# Nanobody contacts on the HMA domain-containing protein from Microbacteriaceae

## The surface being covered

The nanobody covered a helix and the strand beside it on the target, an HMA domain-containing protein from Microbacteriaceae. Every structure and binding effect described here was computed, not measured.

Target sequence: MDQQQRPDLGLSPRSAPIPDGASTQEVLVTGMTCGHCVASVTEELSELAEVQQVAVDLRVGGASRVTITTSAPVGDDRIRSAIEEAGYAVAGSAGA

Starting nanobody: QVQLVESGGGLVQAGGSLRLSCAASGSIFRFHSMGWYRQAPGKQREVVATSYSDGSTRYADSVKGRFTISRDNDKNTVDLQMNNLKPEDTADYYCRAIFITPSYVANIYWGQGTQVTVSS

Here is the predicted structure of the unmutated complex.
């Protein structure tokens, strides 16, 4: 009963199918204050060819959780560099 | 599903002009941004120009004053007028669109690319 249907119905637009083996990486990012920050981070991350989606759980005044969906794993240094180019700081890697 | 299709690439003499066009099909969503990127052989992909949904634009310094980006809201298209082309502008040109949901999920779409060759 607690299994909710979580179908990916494919009703959302996307440029390419998300492969079943897509990787997800999470980083904690400080300095993000608004939706414009989401766009800036996304623009820098999109220069990495593997990046398909960026989701931000925005926490103003703290560390926002940035979830990056990629077609293949991307090195932490490349992700950090992109976030720093956007003007923000990585506080830590994805944590359980 | 969203597909971005570029057109207008080709071979042109230095000093000439080309107009690239990119159409988004399969979507009625308004994109946060649509723009053009380029990648020369052996180089990293770089931004050329971006048009944002608020009407603002940005250009790489190397193309400012020569290239003009424009967006057609009715057709969900973005064009790049490239004037005074130089051999250094030779590259594959890619259209990119970003859609951001109200819950801060950003989806990134890329076209297949169109080749621009500027001969000296």
């Amino acid at each position: 009963m607690d299994q909710q249907q979580r179908p990916d119905l494919g009703l959302s637009p996307r440029s390419a199918p998300i492969p079943d083996g897509a990787s997800t990486q999470e980083v904690l990012v400080t300095g993000m204050t608004c939706g414009h920050c989401v766009a800036s981070v996304t623009e820098e991350l999109s220069e990495l060819a593997e990046v398909q989606q960026v989701a931000v759980d925005l926490r103003v005044g703290g560390a926002s959780r940035v979830t990056i969906t990629t077609s293949a794993p991307v090195g932490d240094d490349r992700i950090r560099s992109a976030i720093e180019e956007a003007g923000y700081a990585v506080a830590g890697s994805a944590g359980a | 599903q969203v597909q971005l299709v570029e057109s207008g690439g080709g071979l042109v003499q230095a000093g000439g002009s080309l107009r690239l066009s990119c159409a988004a099909s399969g979507s009625i969503f308004r994109f946060h941004s649509m723009g053009w990127y380029r990648q020369a052989p052996g180089k990293q992909r770089e931004v050329v120009a971006t048009s944002y949904s608020d009407g603002s634009t940005r250009y790489a310094d190397s193309v400012k004053g020569r290239f003009t980006i424009s967006r057609d809201n009715d057709k969900n298209t973005v064009d790049l007028q490239m004037n005074n082309l130089k051999p250094e502008d030779t590259a594959d040109y890619y259209c990119r669109a970003i859609f951001i949901t109200p819950s801060y999920v950003a989806n990134i779409y890329w076209g297949q690319g169109t080749q621009v060759t500027v001969s000296s």

Numbering runs sequentially along each chain and follows no antibody scheme. The target's helix offered small and apolar side chains (Val38, Ala39, Thr42) beside acidic ones (Glu43, Glu44, Glu47). Its strand, Gln52 to Val56, presented an edge to the nanobody's CDR3, where Tyr104, Ala106 and Ile108 paired with it backbone to backbone. Each trial altered the running best, and only substitutions that improved on it were carried forward.

## The strand-facing end of CDR3

Trial 1 was N107E, and it underperformed the starting design in silico. Binder Asn107, late in CDR3, had hydrogen-bonded to target Gln53. Glu107 made no steady contact, although binder Ile100 gained packing on Val38. A charged carboxylate was probably a poorer partner for Gln53 than the neutral amide. Asn107 stayed.

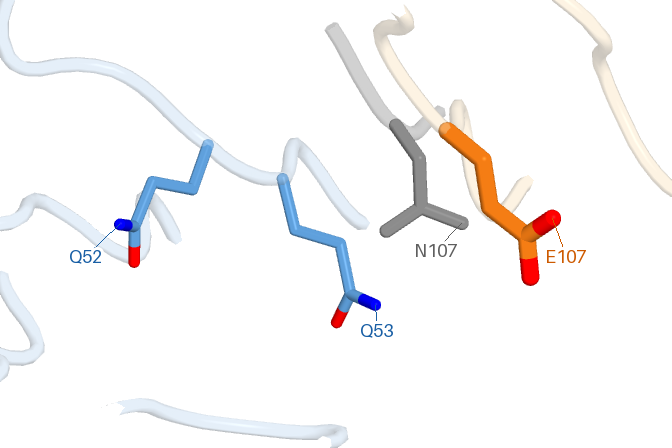
Close-up of N107E, with the old side chain in gray, the new one in orange and target residues Gln52 and Gln53 in blue. In every panel, a dashed line is a polar contact in that particular model; the text counts only contacts that most of the models share.

## CDR2 beside the acidic helix

Trial 2 combined Y52K + D54Y in CDR2, and predicted affinity fell. Tyr52 had packed on target Glu43; Lys52 instead formed salt bridges with Glu44 and Glu47. Tyr54 only grazed Glu43 and Glu44. The pose shifted: binder Thr50, Ser53 and Arg58 gained polar contacts, while Arg96, Ala106 and Asn107 in CDR3 lost theirs with Ser46, Thr42 and Gln53. The lost CDR3 contacts may have outweighed the new charge pairing. The starting design remained the running best.

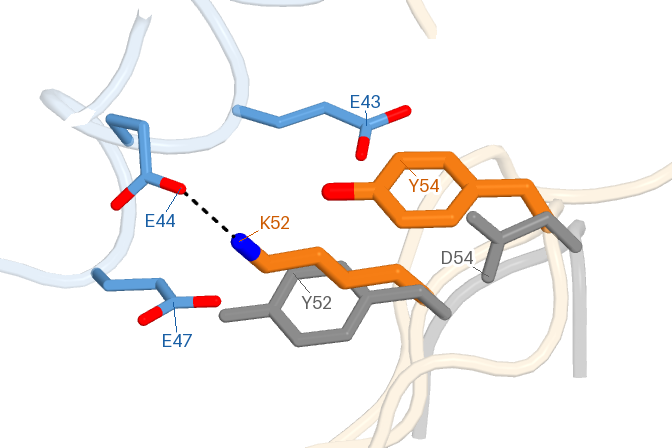
Close-up of Y52K + D54Y, with the old binder laid onto the new pose, near target residues Glu43, Glu44 and Glu47.

## The CDR3 core between helix and strand

Trial 3 joined S103T + A106L + N107Y and brought a large predicted loss. In the running best, Ser103 grazed target Val56, Ala106 packed on Thr42 and paired with Val54 through its backbone, and Asn107 bonded to Gln53. The new complex could not be modelled reliably, so its contacts cannot be compared. Bulkier side chains at 106 and 107 may have fitted poorly, but the trial did not separate the three. All were dropped.

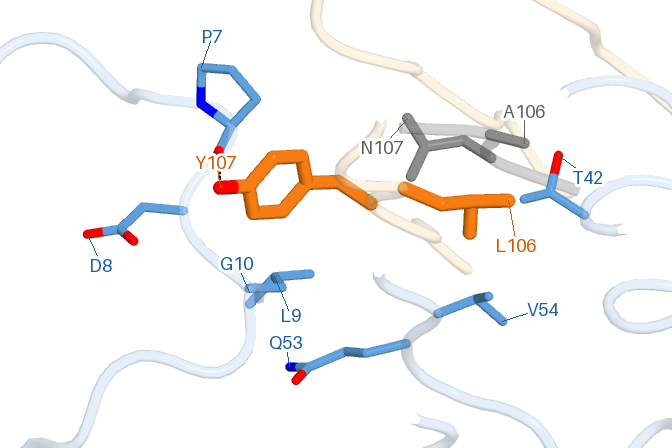
Close-up of A106L and N107Y, with target residues including Thr42, Gln53 and Val54.

Trial 4 paired A106S + Y109G, which was predicted to impair binding severely. Ala106 sat against Thr42 and the strand, as before; Tyr109, near the end of CDR3, had no steady target contact. Again the model offered no trustworthy placement. Exchanging Tyr109 for glycine removed a whole aromatic side chain, which may have unsettled the loop, yet the share of each substitution is unknown. The running best was unchanged.

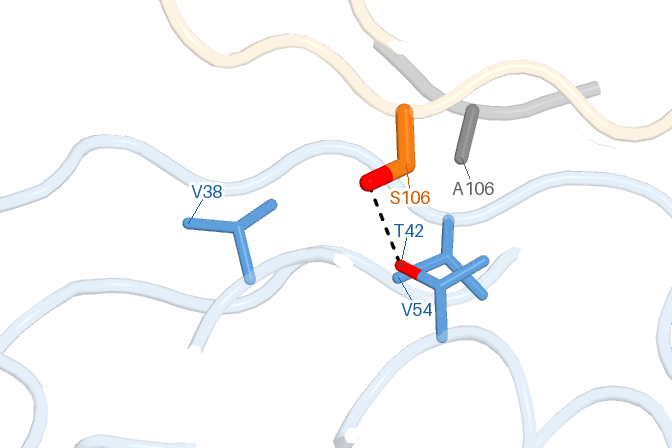
Close-up of A106S, near target residues Val38, Thr42 and Val54.

Trial 5 tested R96E + Y104D, and predicted affinity fell steeply. Arg96 had hydrogen-bonded to target Ser46, while Tyr104 had packed on Gly35, Val38, Val56 and Leu58 and paired with Val56 through its backbone. No dependable pose emerged for the mutant. Both substitutions added negative charge to a binder facing an acidic helix, a likely handicap, though neither was tested alone here. Arg96 and Tyr104 were retained.

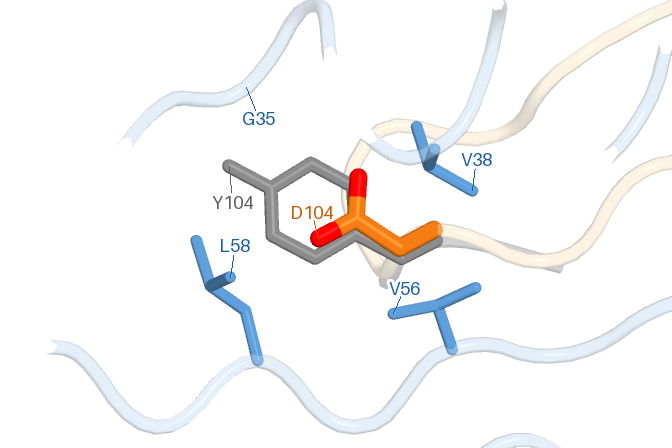
Close-up of Y104D, with target residues Gly35, Val38, Val56 and Leu58.

Trial 6 was T101N, for which the prediction was essentially level with the running best. Position 101 in CDR3 made no steady contact with the target before or after. One small polar side chain replaced another away from the interface, which fits the flat result. With no gain to keep, Thr101 stayed.

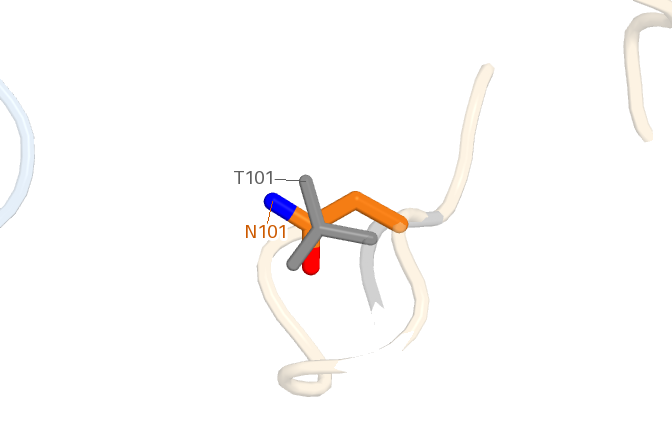
Close-up of T101N, where no target residue is close enough to be drawn.

Trial 7 was I108T, and it underperformed in silico by a wide margin. Ile108 had packed on target Thr42, Ser46, Val51 and Gln52. Thr108 kept the backbone bond to Gln52 but lost that packing; Arg96 also lost its bond to Ser46, while Val105 gained packing on Ala55. The smaller, more polar side chain probably gave up useful apolar contact. Ile108 was kept.

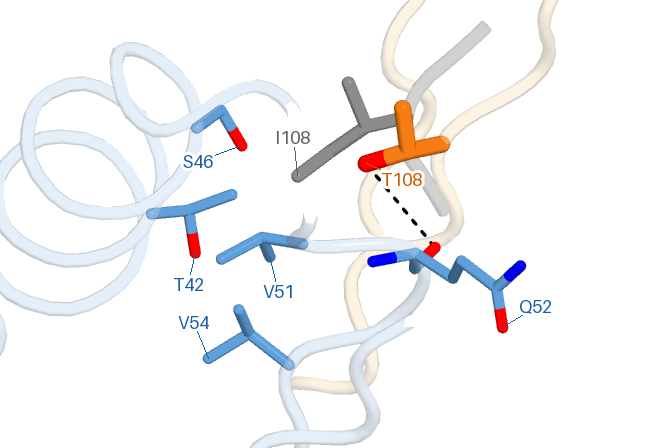
Close-up of I108T, near target residues Thr42, Ser46, Val51, Gln52 and Val54.

Trial 8 was Y104G, a predicted loss. Gly104 preserved the backbone pairing with target Val56, but all the packing of Tyr104 on Gly35, Val38, Val56 and Leu58 disappeared. As a single substitution, this pointed to the side chain itself: its aromatic surface was probably worth something beyond the backbone bond. Tyr104 remained in the running best.

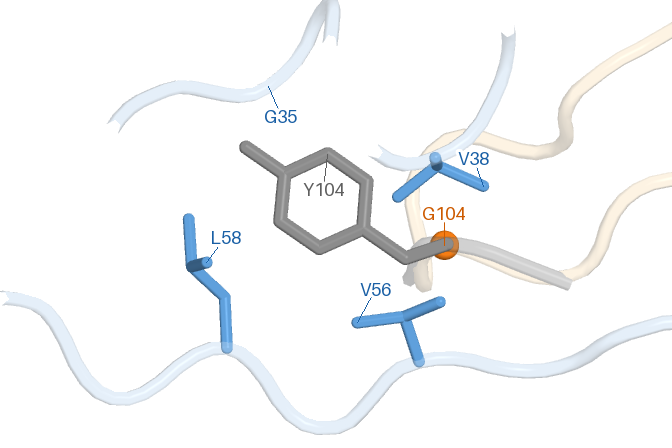
Close-up of Y104G, with target residues Gly35, Val38, Val56 and Leu58.

## CDR2 and CDR1 along the helix

Trial 9 was S53D in CDR2, and it outperformed the starting design in silico. Neither Ser53 nor Asp53 made a steady contact with the target, so the contacts do not explain the gain. Nor would an added negative charge be an obvious choice near acidic Glu43 and Glu44. S53D was carried forward, making the starting design plus this substitution the running best.

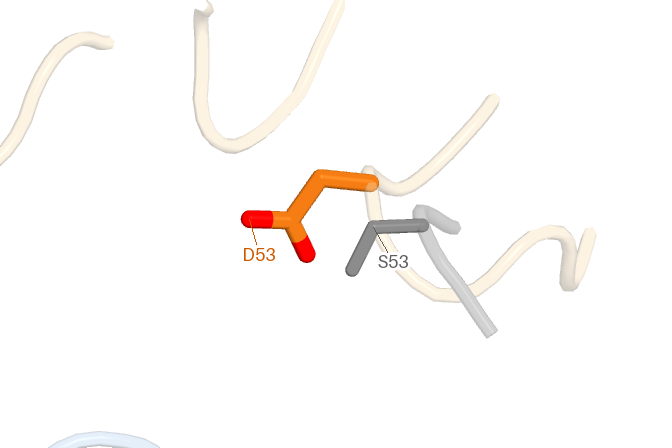
Close-up of S53D, where no target residue is close enough to be drawn.

Trial 10 brought together S33H + Y104F + V105L and was predicted to impair binding. In CDR1, His33 kept the hydrogen bond Ser33 had made to target Glu43 and added packing there. Phe104 preserved every listed contact of Tyr104, and Leu105 added Ala55 to Val105's packing on Gln53. However, the pose shifted and binder Ile98 lost its packing on Glu43. These mostly favorable local changes do not account for the loss. All three were dropped.

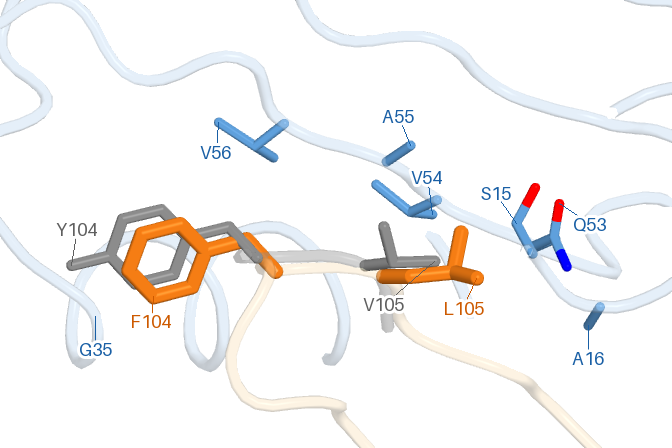
Close-up of Y104F and V105L, with target residues including Gly35, Gln53, Ala55 and Val56.

Trial 11 grouped F29L + Y52L + I108L, and the result was a predicted loss. Phe29 in CDR1 had packed on target Leu11 and Pro13, but Leu29 had no steady contact. Leu52 merely skimmed Glu43, where Tyr52 had packed. Leu108 held on to Ser46, Val51 and Gln52 but not Thr42. Framework Arg45 gained packing on Ala49. Overall, reduced side-chain contact may explain the drop, without showing which substitution mattered most. The running best stood.

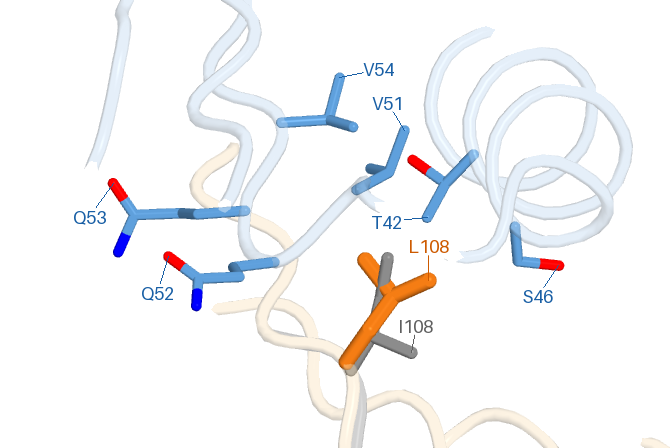
Close-up of I108L, near target residues including Thr42, Ser46, Val51 and Gln52.

Trial 12 put F29W + S103T + Y109M together, and predicted affinity fell. Trp29 lost Phe29's packing on target Leu11 and Pro13. Thr103 grazed Val56 just as Ser103 had, and position 109 remained without steady contact. The pose also shifted. Losing the aromatic contact at 29 could have contributed, but the three effects were not separated. None was kept.

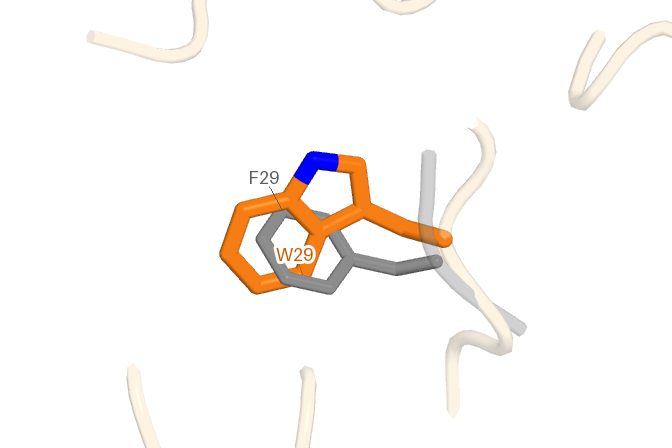
Close-up of F29W, with the old binder laid onto the new pose and no target residue close enough to be drawn.

Trial 13 was I98V, and a large predicted loss followed. Ile98, early in CDR3, had packed on target Thr42 and Glu43; Val98 only skimmed Thr42. Val105 picked up packing on Ala55. The shorter side chain offered less apolar surface, which may be part of the reason, although the drop looks large for so small a change. Ile98 was retained.

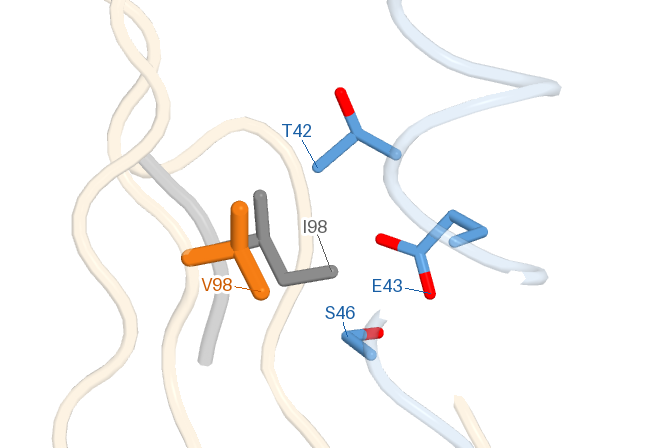
Close-up of I98V, near target residues Thr42, Glu43 and Ser46.

Trial 14 combined Y52K + D54Y + I98A and was predicted to improve binding. Lys52 packed on target Glu43 and Glu44 and made salt bridges with Glu44 and Glu47. Tyr54 now packed on His36, Ala39, Ser40 and Glu43, with a backbone hydrogen bond to Glu43. In the shifted pose, framework Tyr37 and CDR2 Thr50 gained contacts with Glu47, and Tyr37 also packed on Ala49. Ala98 barely met Ser46, Ser33 lost its bond to Glu43, and Arg96 lost its salt bridge with Glu43 and its earlier bond to Ser46.

The fuller contact of Tyr54 than in trial 2 probably helped. Still, Asp53 was already present and I98A was new, so the comparison isolates neither. All three substitutions joined S53D in the running best.

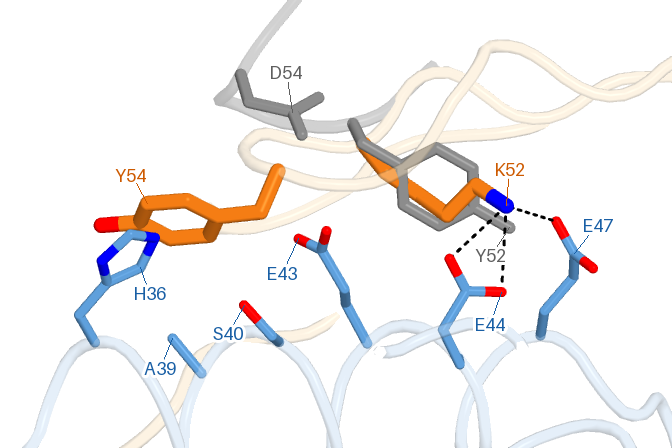
Close-up of Y52K + D54Y, with the old binder laid onto the new pose, near target residues including His36, Ala39, Glu43, Glu44 and Glu47.

## Arginine anchors, loop supports and the helix center

Trial 15 tested R58S + R96M + Y109V, and it underperformed in silico by a large margin. Arg58 in CDR2 had packed on target Glu47 and formed a salt bridge with it. The side chain of Arg96 had bonded to the backbone of Ser46, Glu47, Leu48 and Val51. Ser58 and Met96 made no steady contact, and position 109 had none either way. Losing two positively charged, hydrogen-bonding side chains probably cost more than the small gains at Val105 and Ile108. The running best was kept.

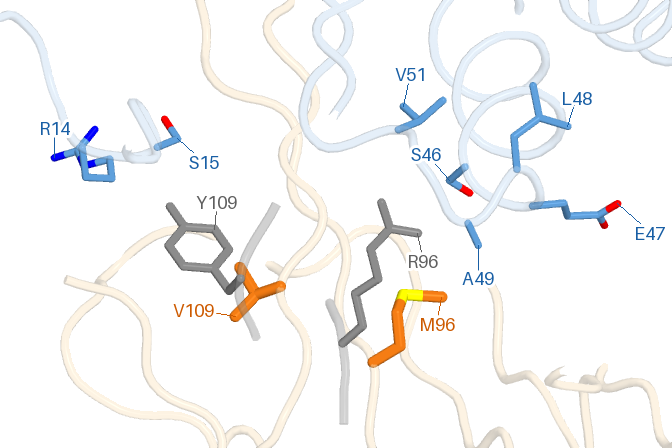
Close-up of R96M and Y109V, with target residues including Ser46, Glu47, Leu48 and Val51.

Trial 16 paired R58N + Y109F, and predicted affinity was practically unchanged. Asn58 gave up the salt bridge but still packed on target Glu47 and hydrogen-bonded to it. Phe109, like Tyr109, had no steady target contact. The retained polar contact may explain why so little changed, though the pair was tested only together. Neither substitution was carried forward.

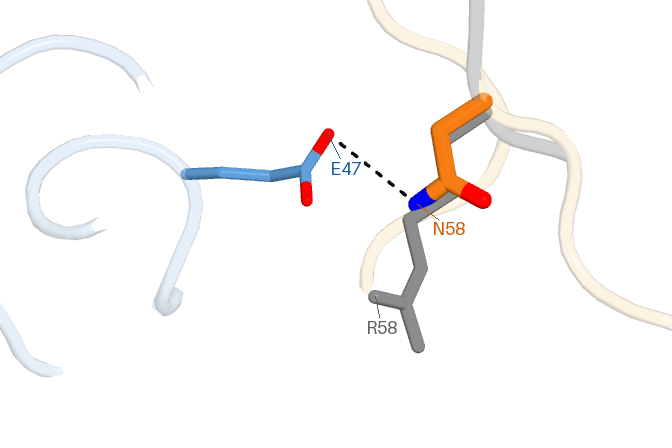
Close-up of R58N, near target residue Glu47.

Trial 17 united G55F + T101K + V105P, with a severe predicted loss. Gly55 in CDR2 had made a backbone hydrogen bond to target Glu43, Thr101 had no steady contact, and Val105 had packed on Gln53. The model could not place the mutant with confidence. Proline restricts the backbone, so it may have disturbed the strand pairing on either side of position 105, but the other substitutions could also have contributed. All were dropped.

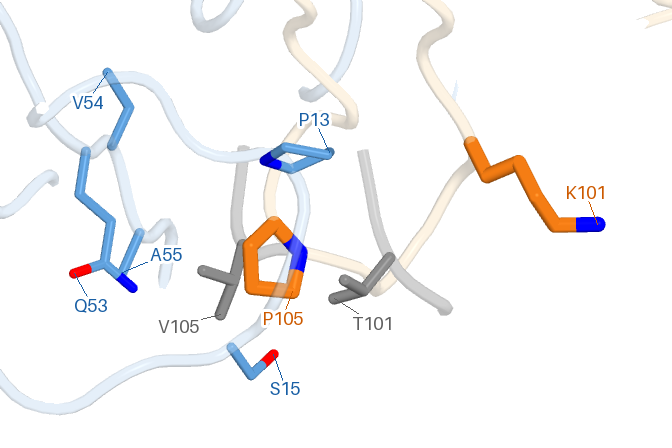
Close-up of T101K and V105P, with target residues including Pro13, Gln53, Val54 and Ala55.

Trial 18 coupled H32N + I100M, a predicted gain over the running best. Asn32 in CDR1 just touched target Glu43, whereas His32 had grazed both Ala39 and Glu43. Met100 kept Ile100's packing on Ala39 and Thr42 and extended it to Val38; Ile108 also gained packing on Ser46. A longer, flexible apolar side chain probably suited this part of the helix, but the contribution of H32N was not separated. Both substitutions were carried forward.

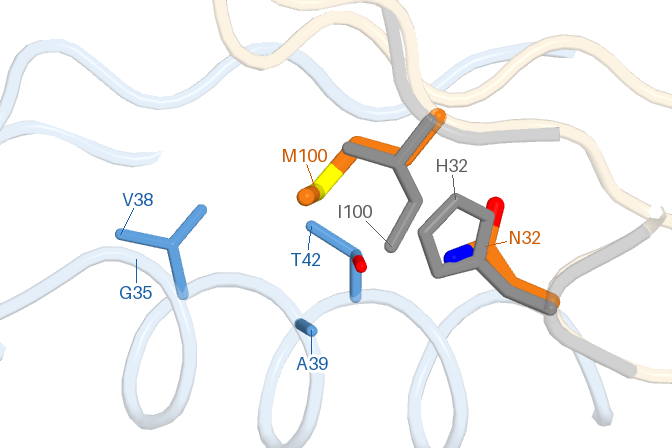
Close-up of H32N + I100M, near target residues Gly35, Val38, Ala39 and Thr42.

## The assembled interface

The overall best was the product of trial 18, carrying H32N + Y52K + S53D + D54Y + I98A + I100M. Its predicted gain over the starting design was large, and its interface was modelled with confidence.

Final nanobody: QVQLVESGGGLVQAGGSLRLSCAASGSIFRFNSMGWYRQAPGKQREVVATSKDYGSTRYADSVKGRFTISRDNDKNTVDLQMNNLKPEDTADYYCRAAFMTPSYVANIYWGQGTQVTVSS

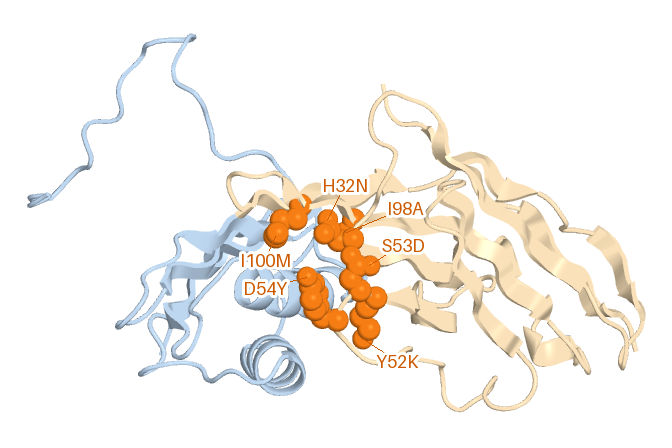
The whole final complex, with the target in pale blue, the binder in pale orange and the side chains that differ from the start as orange spheres.

## What this target wants from a binder

Against the strand, the predictions favor a CDR3 that keeps its backbone pairing and adds side-chain packing. Tyr104 should stay aromatic: glycine alone lost affinity even with the pairing intact. Ile108 should stay apolar, since threonine alone was costly; leucine lost only as part of a group. Asn107 suits Gln53 better than glutamate does. Ala106 and Val105 are best left alone, although their replacements were always tested in company.

Against the acidic helix, the predictions favor positive or hydrogen-bonding side chains. Arg96 is worth keeping, while position 58 seems to need a polar side chain that reaches Glu47, as arginine and asparagine both did. Lys52 and Tyr54 belonged to a winning combination but lost without its other changes, so they are not dependable by themselves. Asp53 helped alone for reasons the contacts do not show. Met100 looks well matched to Val38, Ala39 and Thr42, with the credit shared with Asn32. Position 98 depends on context: valine alone was harmful, yet alanine sat in a winning group.

The predictions advise against adding negative charge at 96, 104 or 107, trimming the apolar side chain at 108, or placing proline at 105, with the caution that 96 and 105 were never tested alone. Contact is not the only guide: position 109 did not steadily touch the target, yet only its aromatic replacement, phenylalanine, appeared in a trial without a loss.